The target is an ATPase from Arthrobacter, or possibly one domain of it: MSASLFSHAAAPDPDEGTPGAGASVPDVVATRQVPRDPEEAFNGFTDYLHLWWPEDLTDFGEGTHAEFEGGVLTETGPDGEMAVWATVRTREPNTLLELEWVAGQDPRFPTEVRVDFAPAADGSTLVTLRHSGLDRLADAAREYDRLQSEWEQILERYARFMGAR

The starting design is a minibinder of 69 residues: MRGAGPEFRARARRIAIQRVGETELFIYRVTEPAGDEYYLVSVGRVVFQRPTEREARALFEEHVAALRQ

The predicted pose of the binder on its target:
Amino acid sequence: MSASLFSHAAAPDPDEGTPGAGASVPDVVATRQVPRDPEEAFNGFTDYLHLWWPEDLTDFGEGTHAEFEGGVLTETGPDGEMAVWATVRTREPNTLLELEWVAGQDPRFPTEVRVDFAPAADGSTLVTLRHSGLDRLADAAREYDRLQSEWEQILERYARFMGAR
Amino acid sequence: MRGAGPEFRARARRIAIQRVGETELFIYRVTEPAGDEYYLVSVGRVVFQRPTEREARALFEEHVAALRQ
Repeated sequence: MSASLFSHAAAPDPDEGTPGAGASVPDVVATRQVPRDPEEAFNGFTDYLHLWWPEDLTDFGEGTHAEFEGGVLTETGPDGEMAVWATVRTREPNTLLELEWVAGQDPRFPTEVRVDFAPAADGSTLVTLRHSGLDRLADAAREYDRLQSEWEQILERYARFMGAR
Repeated sequence: MRGAGPEFRARARRIAIQRVGETELFIYRVTEPAGDEYYLVSVGRVVFQRPTEREARALFEEHVAALRQ
């Protein structure tokens, strides 16, 4: 009874059971190979995010700074305004980063971002990002299209920062 | 991300900062679009969520004390 349709009265309920909303959509997957070992690739992703993340794909735009501050990925604008993008659920150095993601969407319905860092035989790293849980979002098909485009842009910037082509 | 726009940001304010040795601790007050608040307590690389500031500060102080031992 109380854990169902009436979540709006006490706490947000999952979108489970809403007809048409959150319809099954595929996960967004984006992959880049970078000419760095897994430690360098992982650290480039986590420690230097502010140097490569596209400014036009941020909450505050020009002059903004995004970083992992402990277990929280935050953005601080040039005027000091701050937003949370994600929290870290799993951090396995050089191998795996799993995030609970809220940036660019209704933060009451967090989604999941998983980034795998896999060594290749030539000493490079295959970096695979998967954004899942999109069926929790209003208009999941539109969100899929947006996120597919945005993650491709973001990972292209990351890969170039890491020395790819 | 350009998605939902400003009214859907998880707005944050850092309300506590402490460093004990090499460990940094933070409390963030996060405000959802509907105005509800929750708290993130970051201890090094581990994050906890609490529904009230009192609970967040209790957890924060517990970890500070443990780290000072």

The site on the target combines a strand surface (including E69, V72, T74, M82, V84, T87 and R91), loops around L57 and P107, and helical residues such as E150, W151 and I154. All structures here are predicted, and every verdict on binding comes from scoring their interfaces, with nothing measured. Each design is compared with the parent sequence, the best one so far.

Problem: Binder F26, on the second strand, packs against target E69. What does F26Y do?

Solution: Predicted binding is about the same, and the parent sequence stays. Tyrosine also rests against E69, so the ring seems to do the same job with or without a hydroxyl.

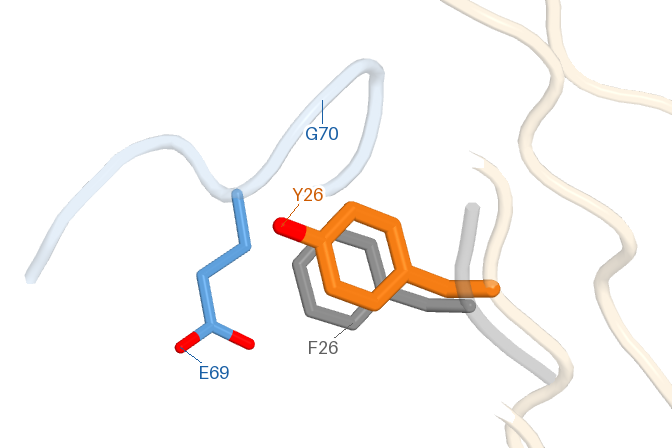
F26Y is shown with the old side chain in gray, the new one in orange, and target E69 and G70 in blue. Only one of the repeated predictions is pictured each time, with dashes for its possible hydrogen bonds; the text goes by what most predictions agree on, which may be fewer bonds.

Problem: Binder R2, in the N-terminal loop, lies against target L57 and makes a backbone hydrogen bond to target E150. How does R2N fare?

Solution: The modelled interaction gets much weaker, so R2 stays. Asparagine trades both contacts for a hydrogen bond to the backbone of target D56, and binder R9 gains contact with target A83. A short polar side chain may favor a less useful arrangement of the loop.

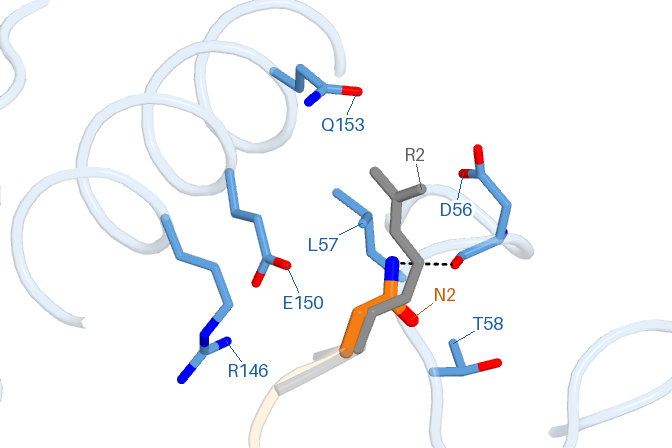
R2N is shown among target D56, L57, R146 and E150.

Problem: R2S puts serine in place of the same arginine, which touches target L57 and E150. What follows?

Solution: This substitution is predicted to impair binding and is dropped. Serine hydrogen-bonds to target E150 and, through its backbone, to target R146, but leaves L57. Binder R9 and G44 also gain contacts, so added contacts alone do not ensure a better design.

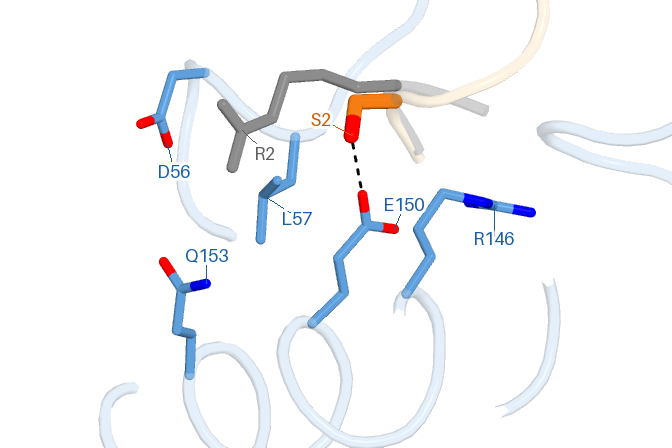
R2S is shown with target L57, R146 and E150.

Problem: Binder G3 only grazes target G104 and R146. What is the effect of G3R?

Solution: By the model, the design is about as likely to bind as the parent sequence, which is kept. Arginine brushes target D59, F60 and G61. Binder R9 gains a salt bridge to target E81, while binder M1 loses its contacts with target L57, W101 and A103. The gains and losses may cancel.

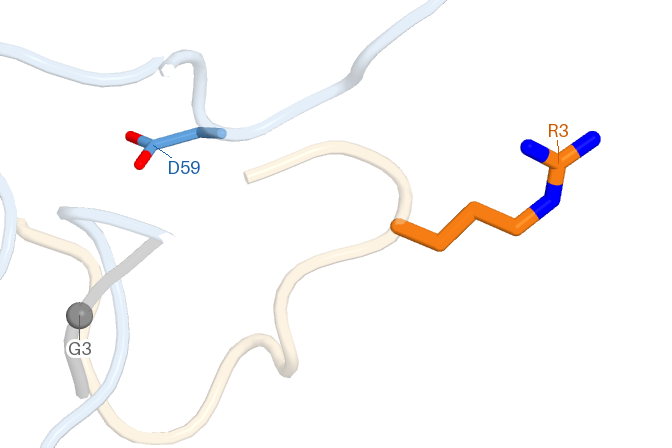
G3R is shown near target D59, with the old binder laid onto the new pose.

Problem: Binder R14, on the first strand, forms a salt bridge with target E69. What happens with R14G?

Solution: The design is far less likely to bind, by the model, and is set aside. It has no reliable placement on the target. Glycine cannot reach E69, and its flexibility may also loosen the strand.

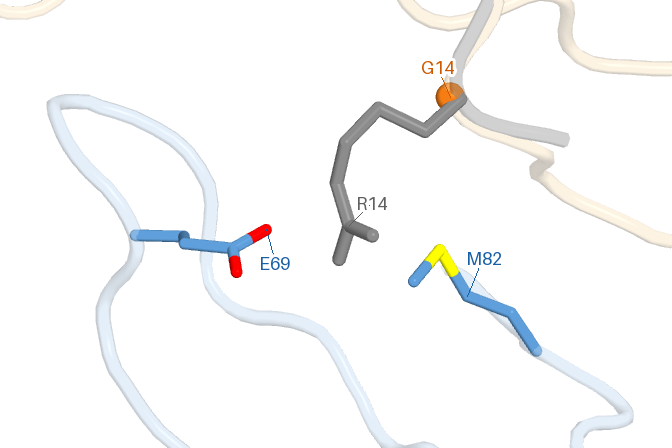
R14G is laid onto the parent's pose beside target E69 and M82.

Problem: Binder A10, just before the first strand, shares a backbone hydrogen bond with target V84 and touches target P107. How does A10G compare?

Solution: A10G is predicted to impair binding severely, so alanine stays. The bound arrangement becomes uncertain. Glycine could still make the backbone bond, which suggests that the methyl group matters, either for packing against P107 or for restraining the loop.

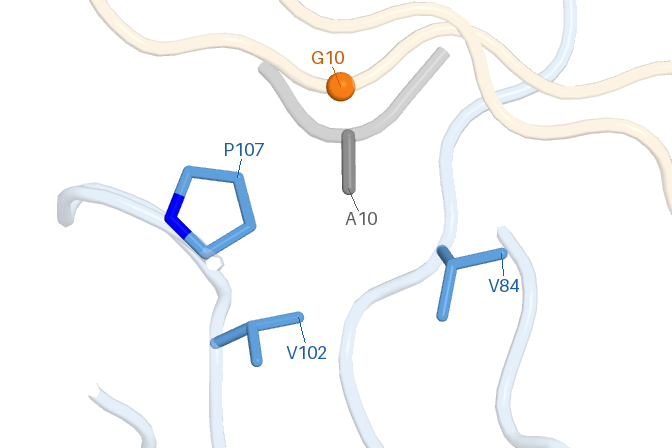
A10G is shown with target V84, V102 and P107.

Problem: Binder E32, on the second strand, has only glancing contact with target P107 and R108. What does the charge reversal E32K do?

Solution: The modelled interaction becomes far weaker, and E32 is retained. Lysine skims the same residues, and binder R9 gains contact with target A83, so the contacts do not explain the loss. Repulsion from the positive R108 is one possibility.

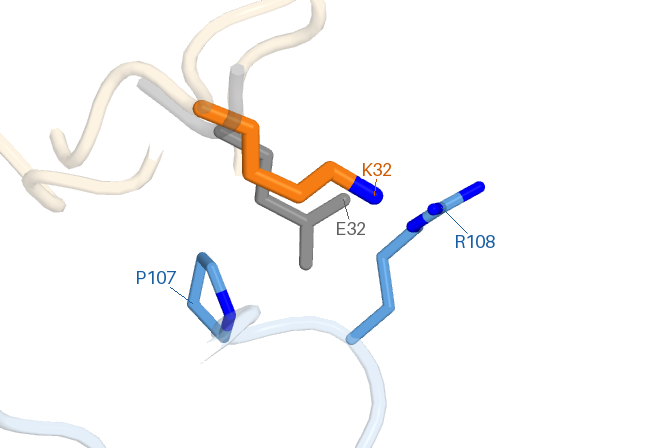
E32K is shown beside target P107 and R108.

Problem: F26N replaces the binder ring that rests on target E69 with a small amide. What is the result?

Solution: By the model, binding is much less likely, and the substitution is discarded. No dependable pose emerges. Since tyrosine is tolerated here, the position probably needs a broad ring, for packing or for supporting the strand.

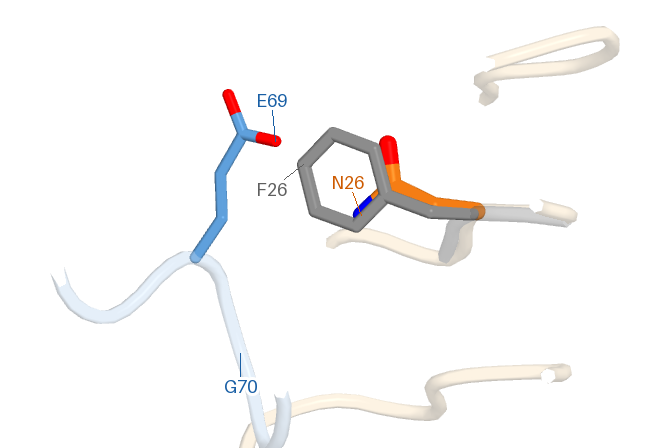
F26N is laid onto the parent's pose next to target E69 and G70.

Problem: G3D adds an acidic side chain where the binder's glycine skims target G104 and R146. How does it fare?

Solution: The modelled interaction gets weaker, so G3 remains. Aspartate just reaches target T58. Binder R2 gains a hydrogen bond to the backbone of target L57, but binder M1 loses target L57 and A103, and binder A4 loses its bond to target G104. Arginine also disturbs this loop without a net cost, so the difference may lie in bringing a negative charge near target D56 and D59.

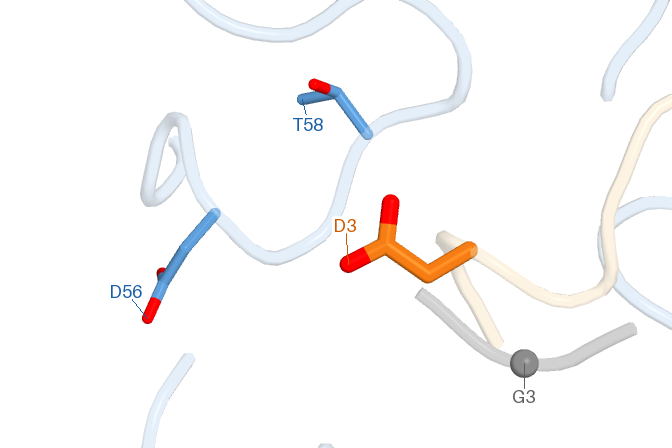
G3D is shown near target D56 and T58, with the old binder laid onto the new pose.

Problem: Binder F8, in the N-terminal loop, leans on target D106. What comes of F8K?

Solution: A large loss of binding is predicted, and F8 stays. The model finds no convincing way to seat this design. Although lysine could in principle pair with D106, its charge apparently cannot replace the ring's flat packing surface.

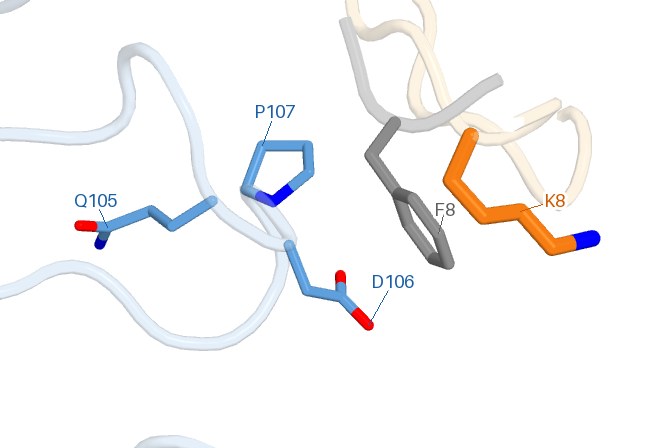
F8K is laid onto the parent's pose with target Q105, D106 and P107.

Problem: R2I puts a branched hydrocarbon where the binder's arginine meets target L57 and E150. What happens?

Solution: Predicted binding hardly changes, and the parent sequence is kept. Isoleucine lightly touches target T58 and D59. Binder M1 and A4 lose their backbone bonds, M1 leaves target A103, and binder R9 gains target A83. Arginine thus seems dispensable, though the contacts do not explain why isoleucine fares better than asparagine or serine.

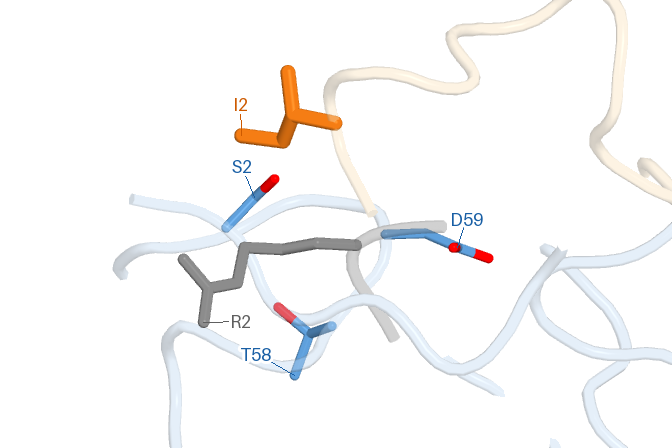
R2I is shown near target T58 and D59, with the old binder laid onto the new pose.

Problem: R14A leaves a methyl group where the binder's arginine pairs with target E69. How does this design compare?

Solution: It is far less likely to bind, by the model, and is not carried forward. Its position on the target is unresolved. Alanine is less flexible than glycine yet also fares badly, which points to the missing side chain as the cause.

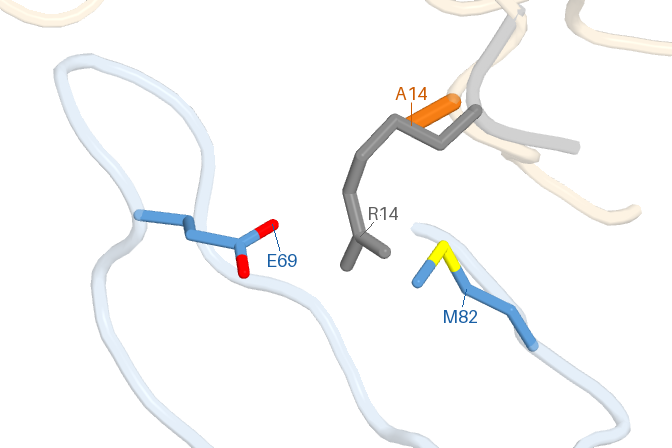
R14A is laid onto the parent's pose beside target E69 and M82.

Problem: F8H exchanges the binder's phenyl ring on target D106 for an imidazole. What is the effect?

Solution: F8H is predicted to impair binding and is dropped. Histidine only brushes target Q105, D106 and P107, and binder R11 loses its salt bridge with target E81. The loss is milder than with lysine, perhaps because a smaller, more polar ring partly imitates phenylalanine.

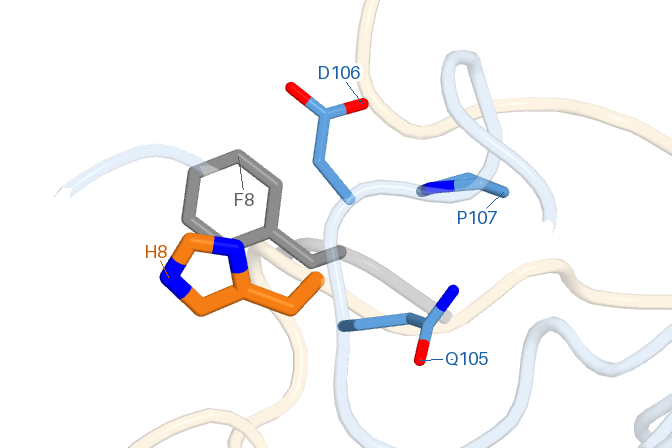
F8H is shown with target Q105, D106 and P107.

Problem: Binder R45, in the loop between the third and fourth strands, lies against target R91, which is also positive. What does R45T do?

Solution: The modelled interaction gets much stronger, and this design becomes the parent sequence. Threonine still packs against R91, and neighboring binder G44 gains a backbone hydrogen bond with target G71. Removing the repulsion probably lets the loop settle against the target.

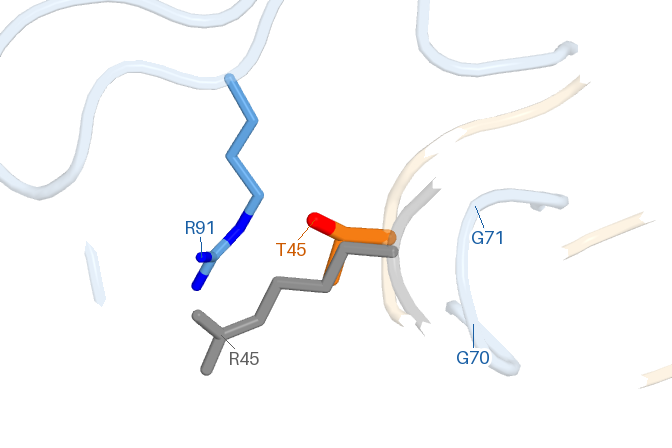
R45T is shown with target G70, G71 and R91.

Problem: Binder M1 shares a backbone hydrogen bond with target L57 and nestles among target W101, A103, E150, W151 and I154. How does M1F fare on the new parent sequence?

Solution: Predicted binding stays level, so M1 is kept. Phenylalanine retains W101 and A103 but exchanges the helix contacts for target W53, L57, T58, D59, W85 and G104, and its backbone bond moves to T58. Binder R9 gains a salt bridge with D59. This region seems to accept a large hydrophobic residue in more than one way.

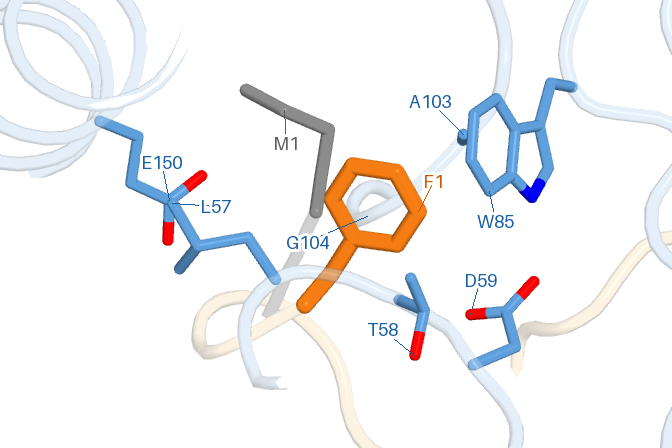
M1F is shown among target L57, T58, W85, A103 and E150.

Problem: Binder R50, on the fourth strand, makes no consistent contact with the target. What follows from R50T?

Solution: The modelled interaction is essentially unchanged, and the parent sequence stands. Threonine finds no lasting partner either, as expected for a position outside the interface.

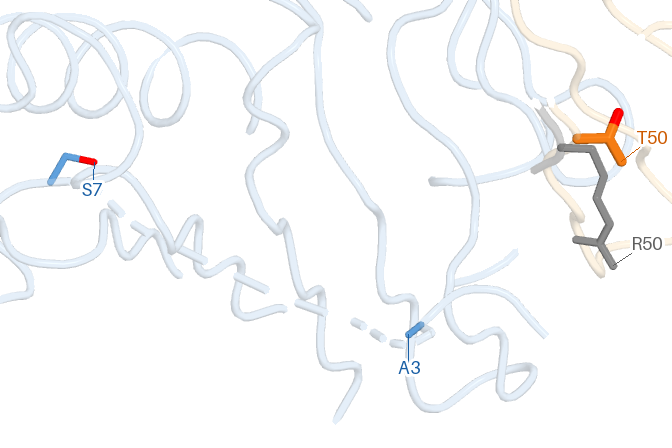
R50T is shown with target A3 and S7.

Problem: R14Y replaces the binder arginine that forms a salt bridge with target E69 by an uncharged aromatic residue. What is the result?

Solution: By the model, binding is about as likely as before, and R14 stays. Tyrosine hydrogen-bonds to E69 and packs against both it and target M82. Taken with glycine and alanine, this suggests that reaching and engaging E69 matters more than carrying a positive charge.

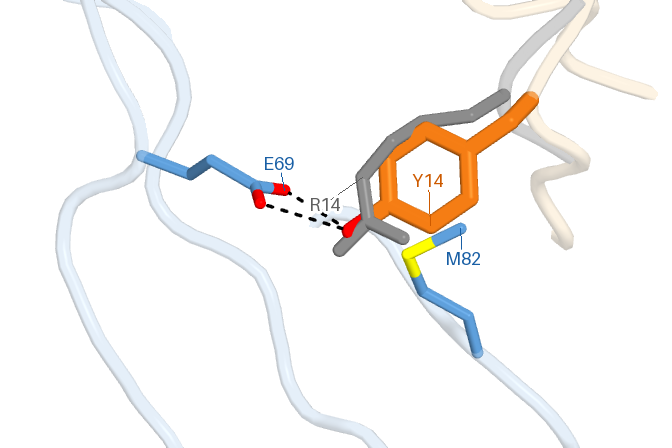
R14Y is shown beside target E69 and M82.

Problem: Binder Y28, on the second strand, hydrogen-bonds to target E69 and covers target V72, T74 and M82. What does Y28F do?

Solution: Y28F is predicted to improve binding and joins the parent sequence. Phenylalanine keeps the packing and now lies against E69 without the hydrogen bond. Binder R9 gains a salt bridge with target D59 and contact with target A83, while binder F26 reaches target G70. With binder R14 already pairing with E69, the hydroxyl may cost more to bury than its bond returns.

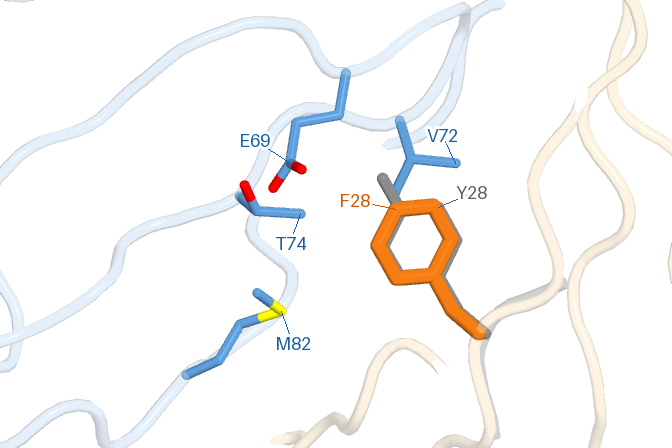
Y28F is shown with target E69, V72, T74 and M82.

The best design overall carries Y28F/R45T and is predicted to bind far better than the start: MRGAGPEFRARARRIAIQRVGETELFIFRVTEPAGDEYYLVSVGTVVFQRPTEREARALFEEHVAALRQ

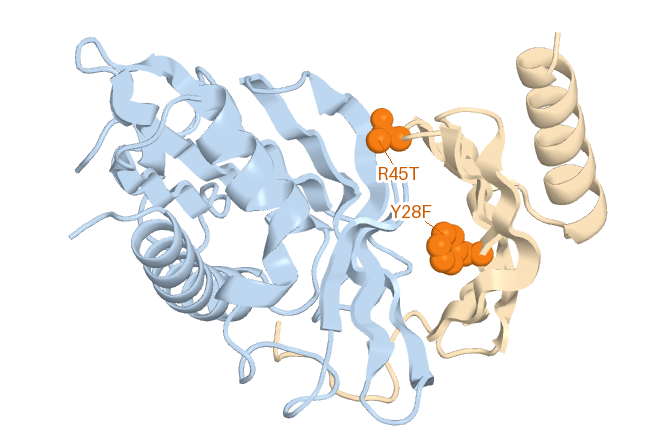
The final complex has the target in pale blue, the binder in pale orange, and the Y28F/R45T side chains as orange spheres.

Against the target's strands, the predictions favor a largely hydrophobic binder face. Phenylalanine at binder position 28 covers target V72, T74 and M82, supported by an aromatic ring at 26 and by a long side chain at 14, arginine or tyrosine, that can bond to target E69. Binder L40 and V47 extend this face over target V72 and T87, although neither is varied here. Beside target R91, neutral threonine at binder position 45 is strongly preferred to arginine.

In the binder's N-terminal loop, the predictions favor a large hydrophobic residue at 1, phenylalanine at 8 against target D106, and alanine at 10 against target P107. Backbone hydrogen bonds from binder A10 and A12 to target V84 and M82 tie the chains together. The models argue against short polar residues at binder positions 2 and 26, aspartate at 3, lysine or histidine at 8, glycine at 10, and very small residues at 14. They also disfavor positive charge at binder positions 32 and 45, each of which lies near a target arginine.